# Mutating a nanobody against Bacillus HPr

The nanobody covers a largely helical surface of the Bacillus phosphocarrier protein HPr, where acidic side chains sit beside hydrophobic ones and a neighboring strand borders the site.

Target sequence: MRIEKNLIVTRKDGIYARPASEIVDGLKDYSCSVEFIFNDKKINAKSILQLMGLAVKRGAEIHVILDGEDADDALVFMQWFFK

Starting nanobody: QVQLQESGGGLVQPGGSLRLSCAASGFISSRSIMNWVRQAPGEGREWVSSISGRTGFTYYADSVKGRFTIARDNVKNTLYLLMDSLKSDDTAVYYCARGIPNLQSDYLPFDSWGQGTQVTVSS

Modelled complex:
């Protein structure tokens, strides 16, 4: 199952230390691959170093690619995280 | 054929409790993302709660967190919404729905919906 979705980063600090750690921690419960694309860079969202390297600020739009049998569950988490 | 049917609505006083049920047929609800959505008179549809299919994680709108509980009975293929500490603002038609919610917009792109059950909270 492959799902692609654009999400707005709504966290006050964008995707820096604490939000990046929370994303990695939440995504560890899912077997699917999760990639973020921002400014033509594609990264593994399960890697805290790669997440922080994107330097995504609040209000930015990221493209999310989820691929695996639990991709739908992982997308619910991502949307809730950025609600 | 996928079907969802809600029941358990009614008239209740403020501070009261209700349990809503959603009987699912034509699919295995424990493998799907299931949702409760409500619509108050004259308003749009409001996402209330979700339960994830594989992990069973639950998610709640801020307006109901701590008061409502989403649950499922996999043997009966039935989704529940346990509502406690009801307020007049909770008056709405409640729907169960299958699919991935869209939590960053007012558009709720669910692929299957029930017919709804009325909950009325009044003194």
């Amino acid at each position: 199952m492959r799902i692609e979705k654009n999400l707005i980063v709504t966290r006050k600090d964008g995707i820096y230390a604490r939000p990046a750690s929370e994303i990695v921690d939440g995504l560890k419960d899912y077997s699917c691959s999760v990639e973020f694309i921002f400014n033509d860079k594609k990264i593994n969202a399960k890697s805290i170093l790669q997440l922080m390297g994107l330097a995504v600020k609040r209000g930015a739009e990221i493209h999310v690619i989820l691929d695996g049998e639990d991709a739908d569950d992982a997308l619910v988490f991502m949307q809730w995280f950025f609600k | 054929q996928v079907q969802l049917q809600e029941s358990g609505g009614g008239l209740v006083q403020p501070g009261g409790s209700l349990r809503l049920s959603c009987a699912a047929s034509g699919f295995i609800s424990s493998r799907s993302i299931m949702n409760w959505v409500r619509q108050a008179p004259g308003e749009g549809r409001e996402w209330v709660s979700s339960i994830s299919g594989r992990t069973g994680f639950t998610y709640y709108a801020d307006s109901v967190k701590g008061r409502f509980t989403i649950a499922r009975d996999n043997v009966k293929n039935t989704l529940y919404l346990l509502m406690d500490s009801l307020k007049s603002d909770d008056t709405a038609v409640y729907y169960c729905a299958r699919g991935i919610p869209n939590l960053q917009s007012d558009y709720l792109p669910f692929d299957s919906w029930g017919q709804g059950t009325q909950v009325t909270v009044s003194s």

All structures are computed, and every binding verdict is a prediction drawn from the modeled interface rather than a measurement. Numbering is sequential along each chain, not by an antibody scheme. Target residues are labeled HPr, and all others belong to the nanobody. Each candidate is built on and compared with the template, the best design so far.

## Ser52→Gly

With Ser52→Gly, affinity for HPr will probably increase. Ser52 in CDR2 rests against HPr Asp73, which glycine only grazes. Its neighbors gain, however: Thr55 adds a hydrogen bond to that aspartate, Ile33 packs against it, and Arg54 bonds to the backbone of HPr Glu69. Removing the side chain may let the loop settle closer. This candidate becomes the template.

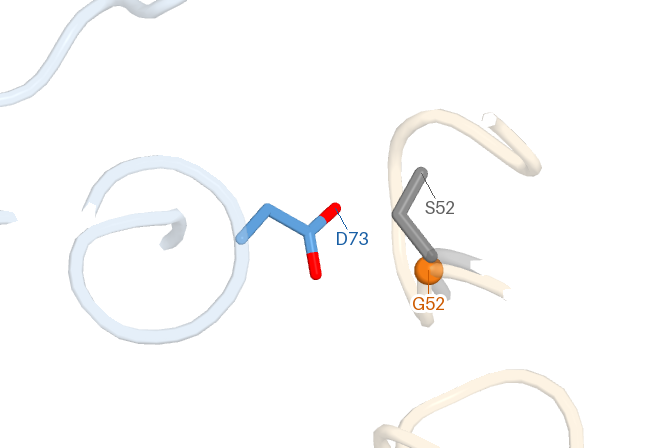
Ser52→Gly beside HPr Asp73, with the old side chain gray, the new one orange and target residues blue, as in all close-ups. In every panel, a dashed line is a polar contact in that particular model; the text follows the consensus of the predictions, so the two can differ.

## Gln104→Thr

Our model suggests that Gln104→Thr severely hinders recognition of HPr. Gln104 in CDR3 lies against HPr Leu7 and Ile8 and hydrogen-bonds to the backbone of HPr Ile8 and Phe82. Threonine makes only glancing contacts, probably because it is too short to bridge those backbone groups.

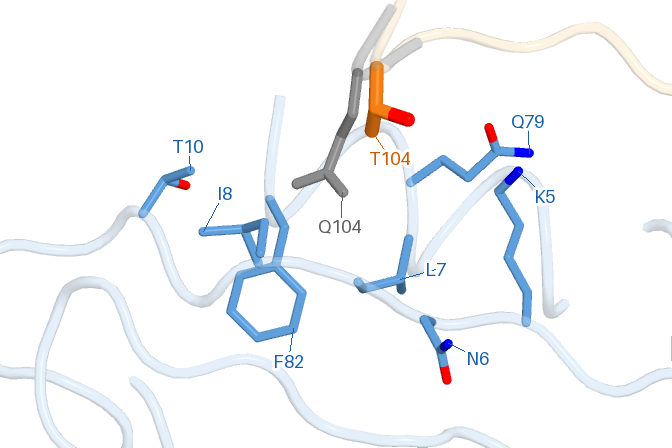
Gln104→Thr near HPr Leu7, Ile8 and Phe82.

## Ile33→Tyr

For Ile33→Tyr, the predicted binding verdict is strongly unfavorable. At this CDR1 position, tyrosine keeps isoleucine's contacts with HPr Asp72, Asp73 and Val76 and adds a hydrogen bond to HPr Asp73. But Gly53 and Thr55 lose their backbone bonds to that aspartate, suggesting that the large ring displaces CDR2.

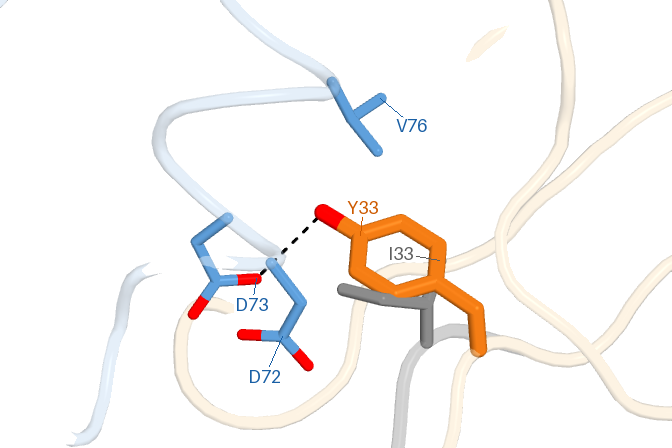
Ile33→Tyr with HPr Asp72, Asp73 and Val76.

## Phe57→Asn/Tyr59→Phe

When Phe57→Asn/Tyr59→Phe is introduced in CDR2, the modeled complex is tighter. Asn57 hydrogen-bonds to HPr Asp29 and Tyr30, polar groups that phenylalanine merely leans on. Phe59 preserves the ring's packing against HPr Val76, Phe77 and Trp80, and the Tyr60 backbone gains a bond to that tryptophan. Both residues seem suited to their surroundings, though their contributions cannot be separated here. Both enter the template.

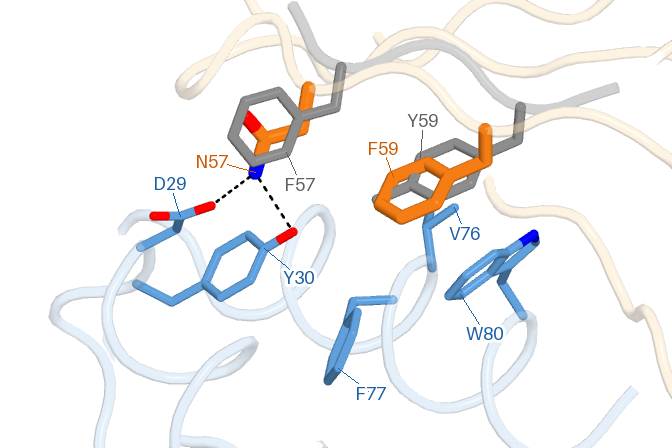
Phe57→Asn/Tyr59→Phe with HPr Asp29, Tyr30, Val76, Phe77 and Trp80.

## Thr55→Val/Leu103→Tyr

With Thr55→Val/Leu103→Tyr, affinity is expected to fall sharply. Valine matches threonine's shape but lacks its hydroxyl, so only the backbone bond to HPr Asp73 survives. In CDR3, Tyr103 still meets HPr Gln79 and Trp80 and reaches HPr Lys83, but loses leucine's backbone bond to HPr Gln79. Either loss could matter.

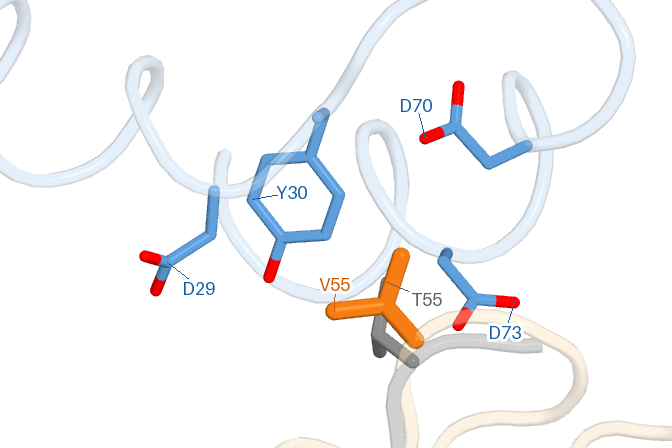
Thr55→Val near HPr Tyr30, Asp70 and Asp73.

## Phe59→Met

Our model suggests that Phe59→Met hinders recognition. Methionine retains HPr Phe77 and Trp80 but gives up HPr Val76, and Asn57 loses its bond to HPr Asp29. A flat ring probably covers this hydrophobic patch better than a flexible chain.

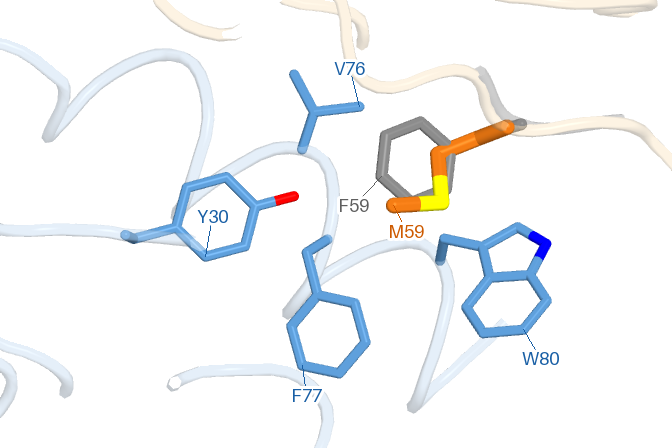
Phe59→Met with HPr Val76, Phe77 and Trp80.

## Tyr107→Asn

Looking at Tyr107→Asn, the computed binding verdict is neutral. Neither residue makes lasting contact with HPr from this CDR3 position, which likely explains the tolerance. The template keeps tyrosine.

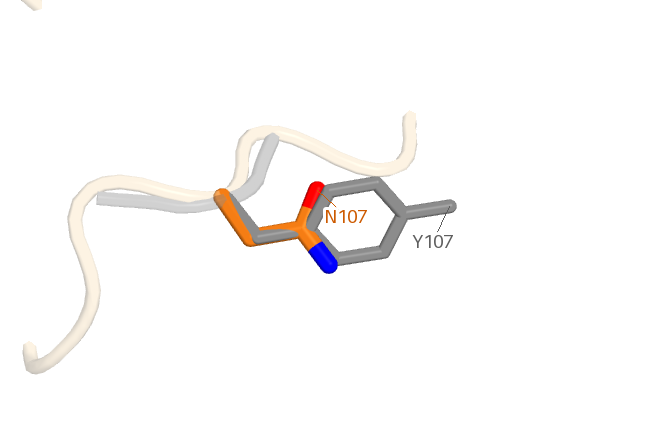
Tyr107→Asn, with no target residue close enough to draw.

## Asn102→Gln/Gln104→Phe

When Asn102→Gln/Gln104→Phe is introduced, the predicted complex is much weaker. Asn102 in CDR3 only brushes HPr Lys5, whereas the longer glutamine hydrogen-bonds to it. Phe104 touches HPr Leu7 and Phe82 but has no polar group for the target backbone, and framework Trp47 loses contact with HPr Trp80. The missing Gln104 amide is the likelier cause, though this pair does not isolate it.

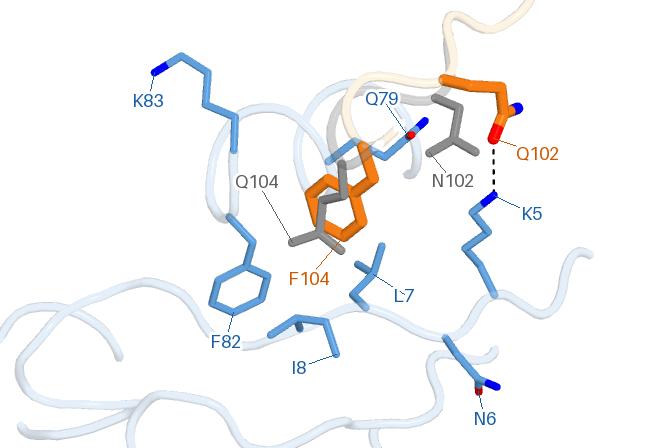
Asn102→Gln/Gln104→Phe near HPr Lys5, Leu7, Ile8 and Phe82.

## Gln104→Tyr

With Gln104→Tyr, predicted affinity decreases. Tyrosine touches more of the target and still bonds to the backbone of HPr Ile8. Yet the bond to HPr Phe82 disappears, as does the salt bridge from framework Asp62 to HPr Lys83. Broader packing apparently cannot repay these polar losses.

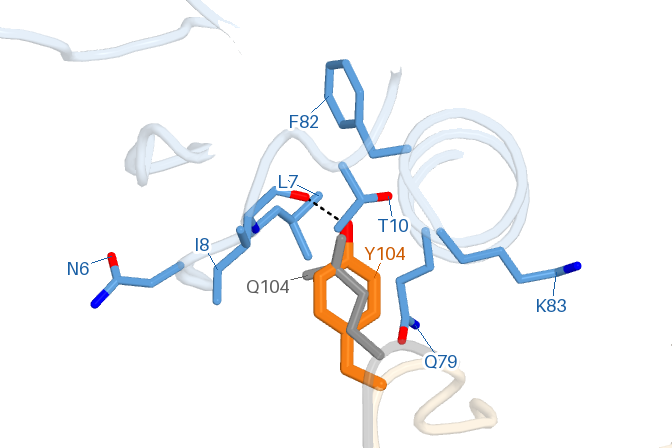
Gln104→Tyr with HPr Leu7, Ile8, Gln79, Phe82 and Lys83.

## Gly53→His/Asn102→Asp

Our model suggests that Gly53→His/Asn102→Asp greatly hinders recognition. In the template, the Gly53 backbone bonds to HPr Asp73 and Asn102 sits at the rim near HPr Lys5. The candidate cannot be placed reliably on the target, so contacts offer no explanation.

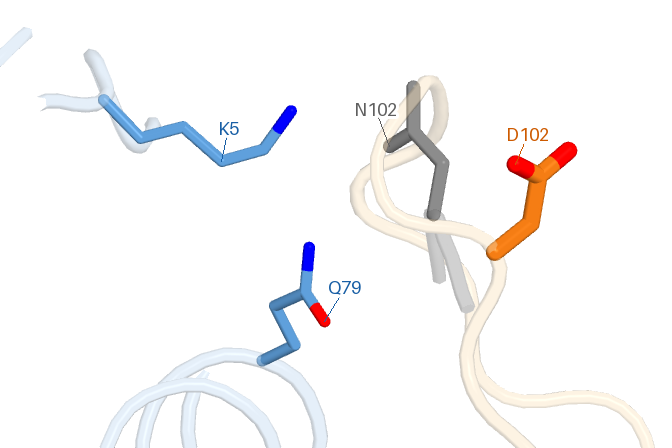
Asn102→Asp with HPr Lys5 and Gln79.

## Thr55→Tyr/Pro101→Leu

For Thr55→Tyr/Pro101→Leu, the predicted verdict is strongly unfavorable. Tyr55 exchanges threonine's bonds to HPr Asp73 for a bond to HPr Asp70. In CDR3, Leu101 keeps the backbone bond to HPr Gln79 but lacks proline's contact with HPr Val76. Asn57 and Leu103 also lose contacts, so the damage may involve both loops.

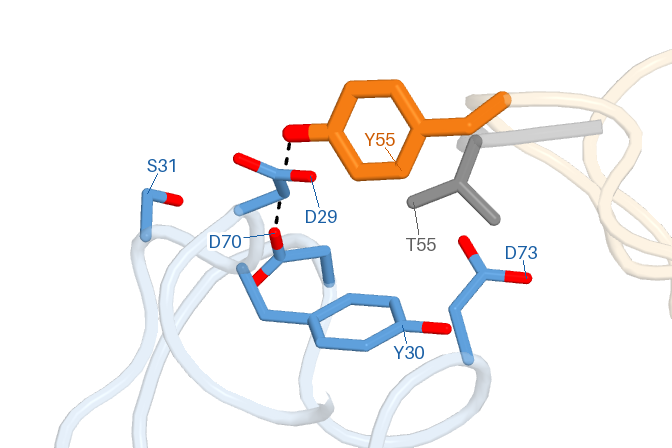
Thr55→Tyr near HPr Tyr30, Asp70 and Asp73.

## Asn102→Asp

When Asn102→Asp is introduced alone, the modeled complex is about as tight as before. A fleeting contact with HPr Lys5 becomes a salt bridge, whose benefit may be offset by the cost of shedding water. This points to His53 as the main problem in the earlier pair. The template keeps asparagine.

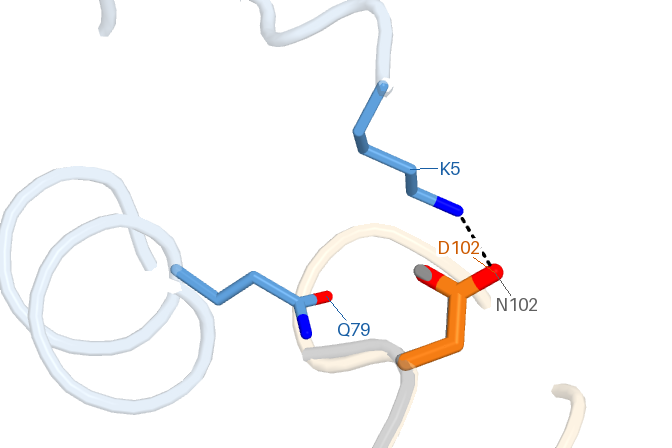
Asn102→Asp beside HPr Lys5 and Gln79.

## Ile33→Arg/Gln104→Ala

With Ile33→Arg/Gln104→Ala, affinity is expected to drop steeply. No dependable bound arrangement emerges, so the new contacts are unknown. Alanine necessarily removes the amide that reaches the target backbone, while arginine may crowd the space beside HPr Asp72 and Val76.

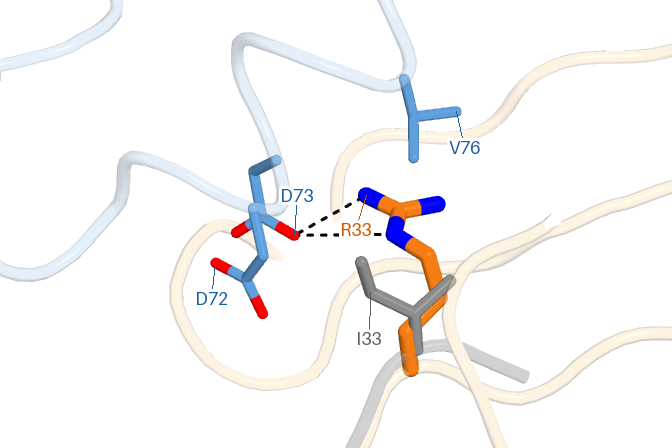
Ile33→Arg with HPr Asp72, Asp73 and Val76.

## Gly53→Lys/Gln104→Leu

Our model suggests that Gly53→Lys/Gln104→Leu severely impairs recognition. Lys53 keeps its backbone bond and adds a salt bridge to HPr Asp72, but Thr55 loses its whole hold on HPr Asp73. Leu104 retains only the contact with HPr Leu7. The new charge pair seems a poor exchange for hydrogen bonds in both loops.

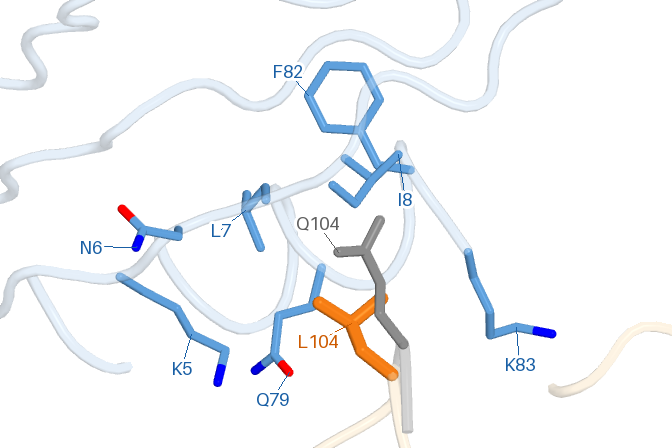
Gln104→Leu near HPr Leu7, Ile8 and Phe82.

## Thr55→Ile/Phe59→Tyr

Looking at Thr55→Ile/Phe59→Tyr, the computed verdict is unfavorable. Ile55 cannot make threonine's side-chain bond to HPr Asp73. Tyr59 keeps the ring contacts and bonds to HPr Tyr30, but Trp47 and Tyr60 let go of HPr Trp80, and Asn57 loses its bond to HPr Asp29. Either mutation may be responsible.

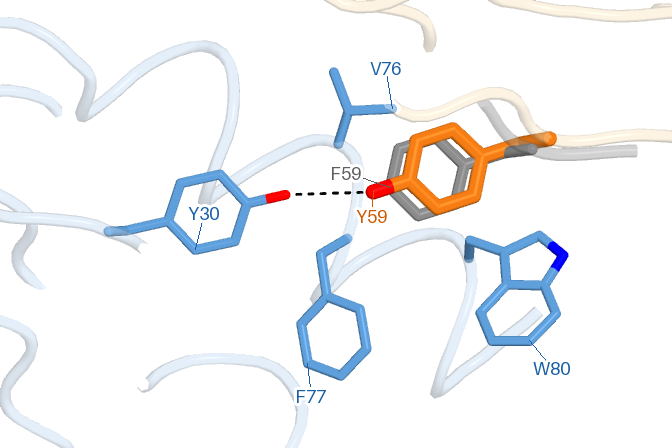
Phe59→Tyr with HPr Tyr30, Val76, Phe77 and Trp80.

## Arg31→Lys/Ile33→Arg

When Arg31→Lys/Ile33→Arg is introduced in CDR1, the predicted complex is weaker. Lys31 gives up only a marginal contact with HPr Asp72. Arg33 stays against HPr Val76 and forms a salt bridge with HPr Asp73, but Gly53 loses its bond to that aspartate. As with tyrosine, a large residue at 33 appears to compete with CDR2, even when its charge suits the target.

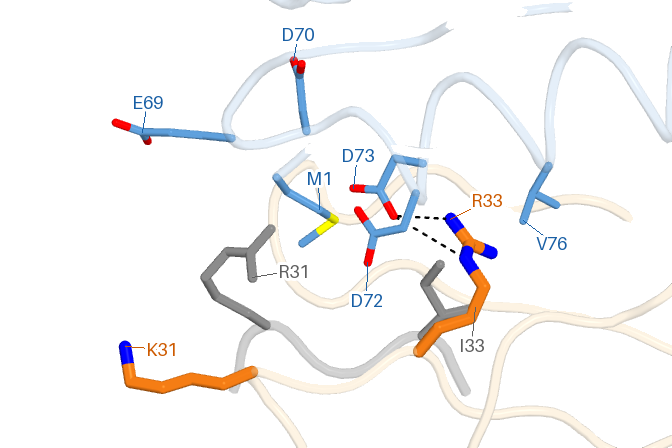
Arg31→Lys/Ile33→Arg near HPr Asp72, Asp73 and Val76.

## Gln104→Ile

With Gln104→Ile, affinity is expected to decrease. Isoleucine rests against HPr Leu7 but loses the packing against HPr Ile8 and the bonds to the target backbone. This single mutation strengthens the inference that the site needs glutamine's polar tip.

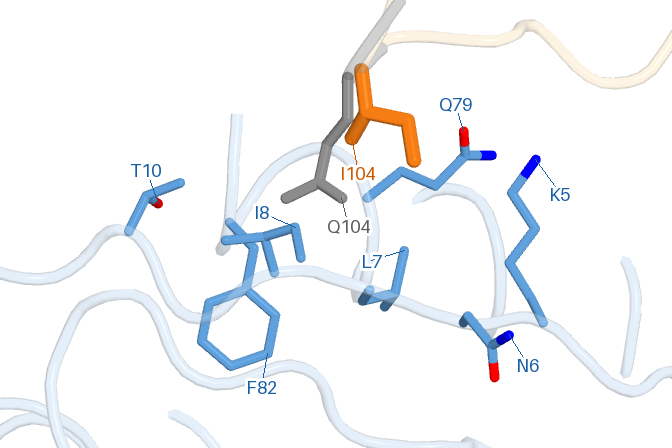
Gln104→Ile with HPr Leu7, Ile8 and Phe82.

## Ile33→Phe/Phe59→Tyr

Our model suggests that Ile33→Phe/Phe59→Tyr greatly hinders recognition. Phe33 extends isoleucine's contacts onto HPr Asp73, while Gly53 and Arg54 lose their backbone bonds to it. Tyr59 loses contact with HPr Phe77. Crowding at 33 again fits, although position 59 may contribute.

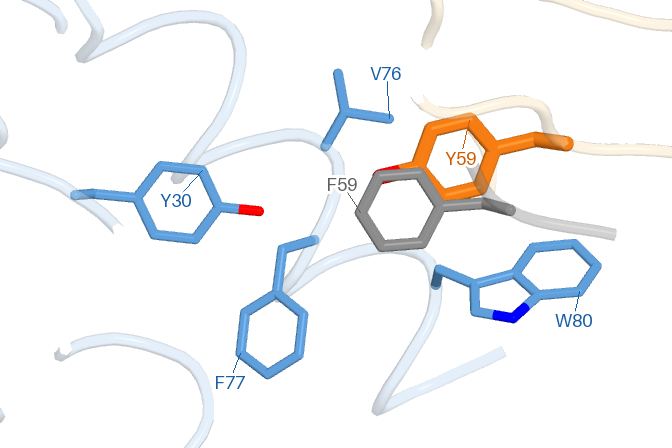
Phe59→Tyr beside HPr Tyr30, Val76, Phe77 and Trp80.

## Ile33→Pro/Tyr107→Asn

For Ile33→Pro/Tyr107→Asn, the predicted verdict is favorable. Proline meets HPr Asp72 and Val76 just as isoleucine does, and Asn107 stays off the target. Since Tyr107→Asn alone is neutral, proline probably supplies the gain. The contacts do not explain it, but the compact ring may stiffen CDR1 without crowding CDR2. Both mutations are kept.

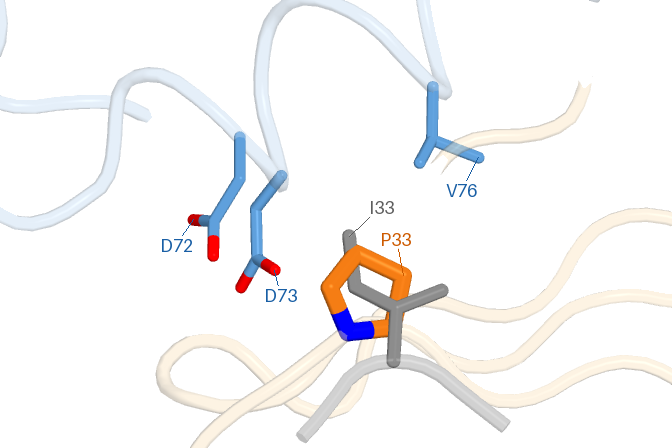
Ile33→Pro with HPr Asp72, Asp73 and Val76.

## Ile33→Pro/Ser52→Gly/Phe57→Asn/Tyr59→Phe/Tyr107→Asn

Together these mutations give the best design. Its interface is modeled with confidence, and it is predicted to bind far better than the starting nanobody.

Final sequence: QVQLQESGGGLVQPGGSLRLSCAASGFISSRSPMNWVRQAPGEGREWVSSIGGRTGNTFYADSVKGRFTIARDNVKNTLYLLMDSLKSDDTAVYYCARGIPNLQSDNLPFDSWGQGTQVTVSS

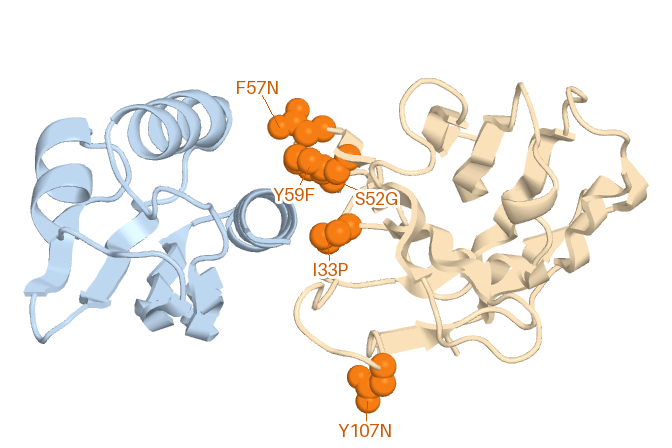
The final complex, with HPr pale blue, the nanobody pale orange and side chains that differ from the start as orange spheres.

## What HPr wants from a binder

The predictions favor a CDR2 that closely surrounds HPr Asp73, using the backbones of Gly53, Arg54 and Thr55 and the Thr55 hydroxyl. They favor glycine at 52 and a compact nonpolar residue at 33, with proline the best of those tried.

Nearby, the preferred combination is a small polar side chain at 57 for HPr Asp29 and Tyr30 and a phenyl ring at 59 for HPr Val76, Phe77 and Trp80. In CDR3, Ile100, Pro101 and Leu103 cover the helix, with backbone bonds to HPr Gln79. Gln104 is favored over every replacement tried, apparently because its amide reaches the backbone of both HPr Ile8 and Phe82. Framework Trp47 and Asp62 complete the site at HPr Trp80 and Lys83, while positions 102 and 107 tolerate the single mutations tested.

The predictions argue against bulk at 33 and, less certainly, against large residues at 53 or replacing Thr55, both seen only in paired mutations. On this surface, they do not reward a new salt bridge or broader packing that comes at the expense of the hydrogen bonds to HPr Asp73 or the target backbone.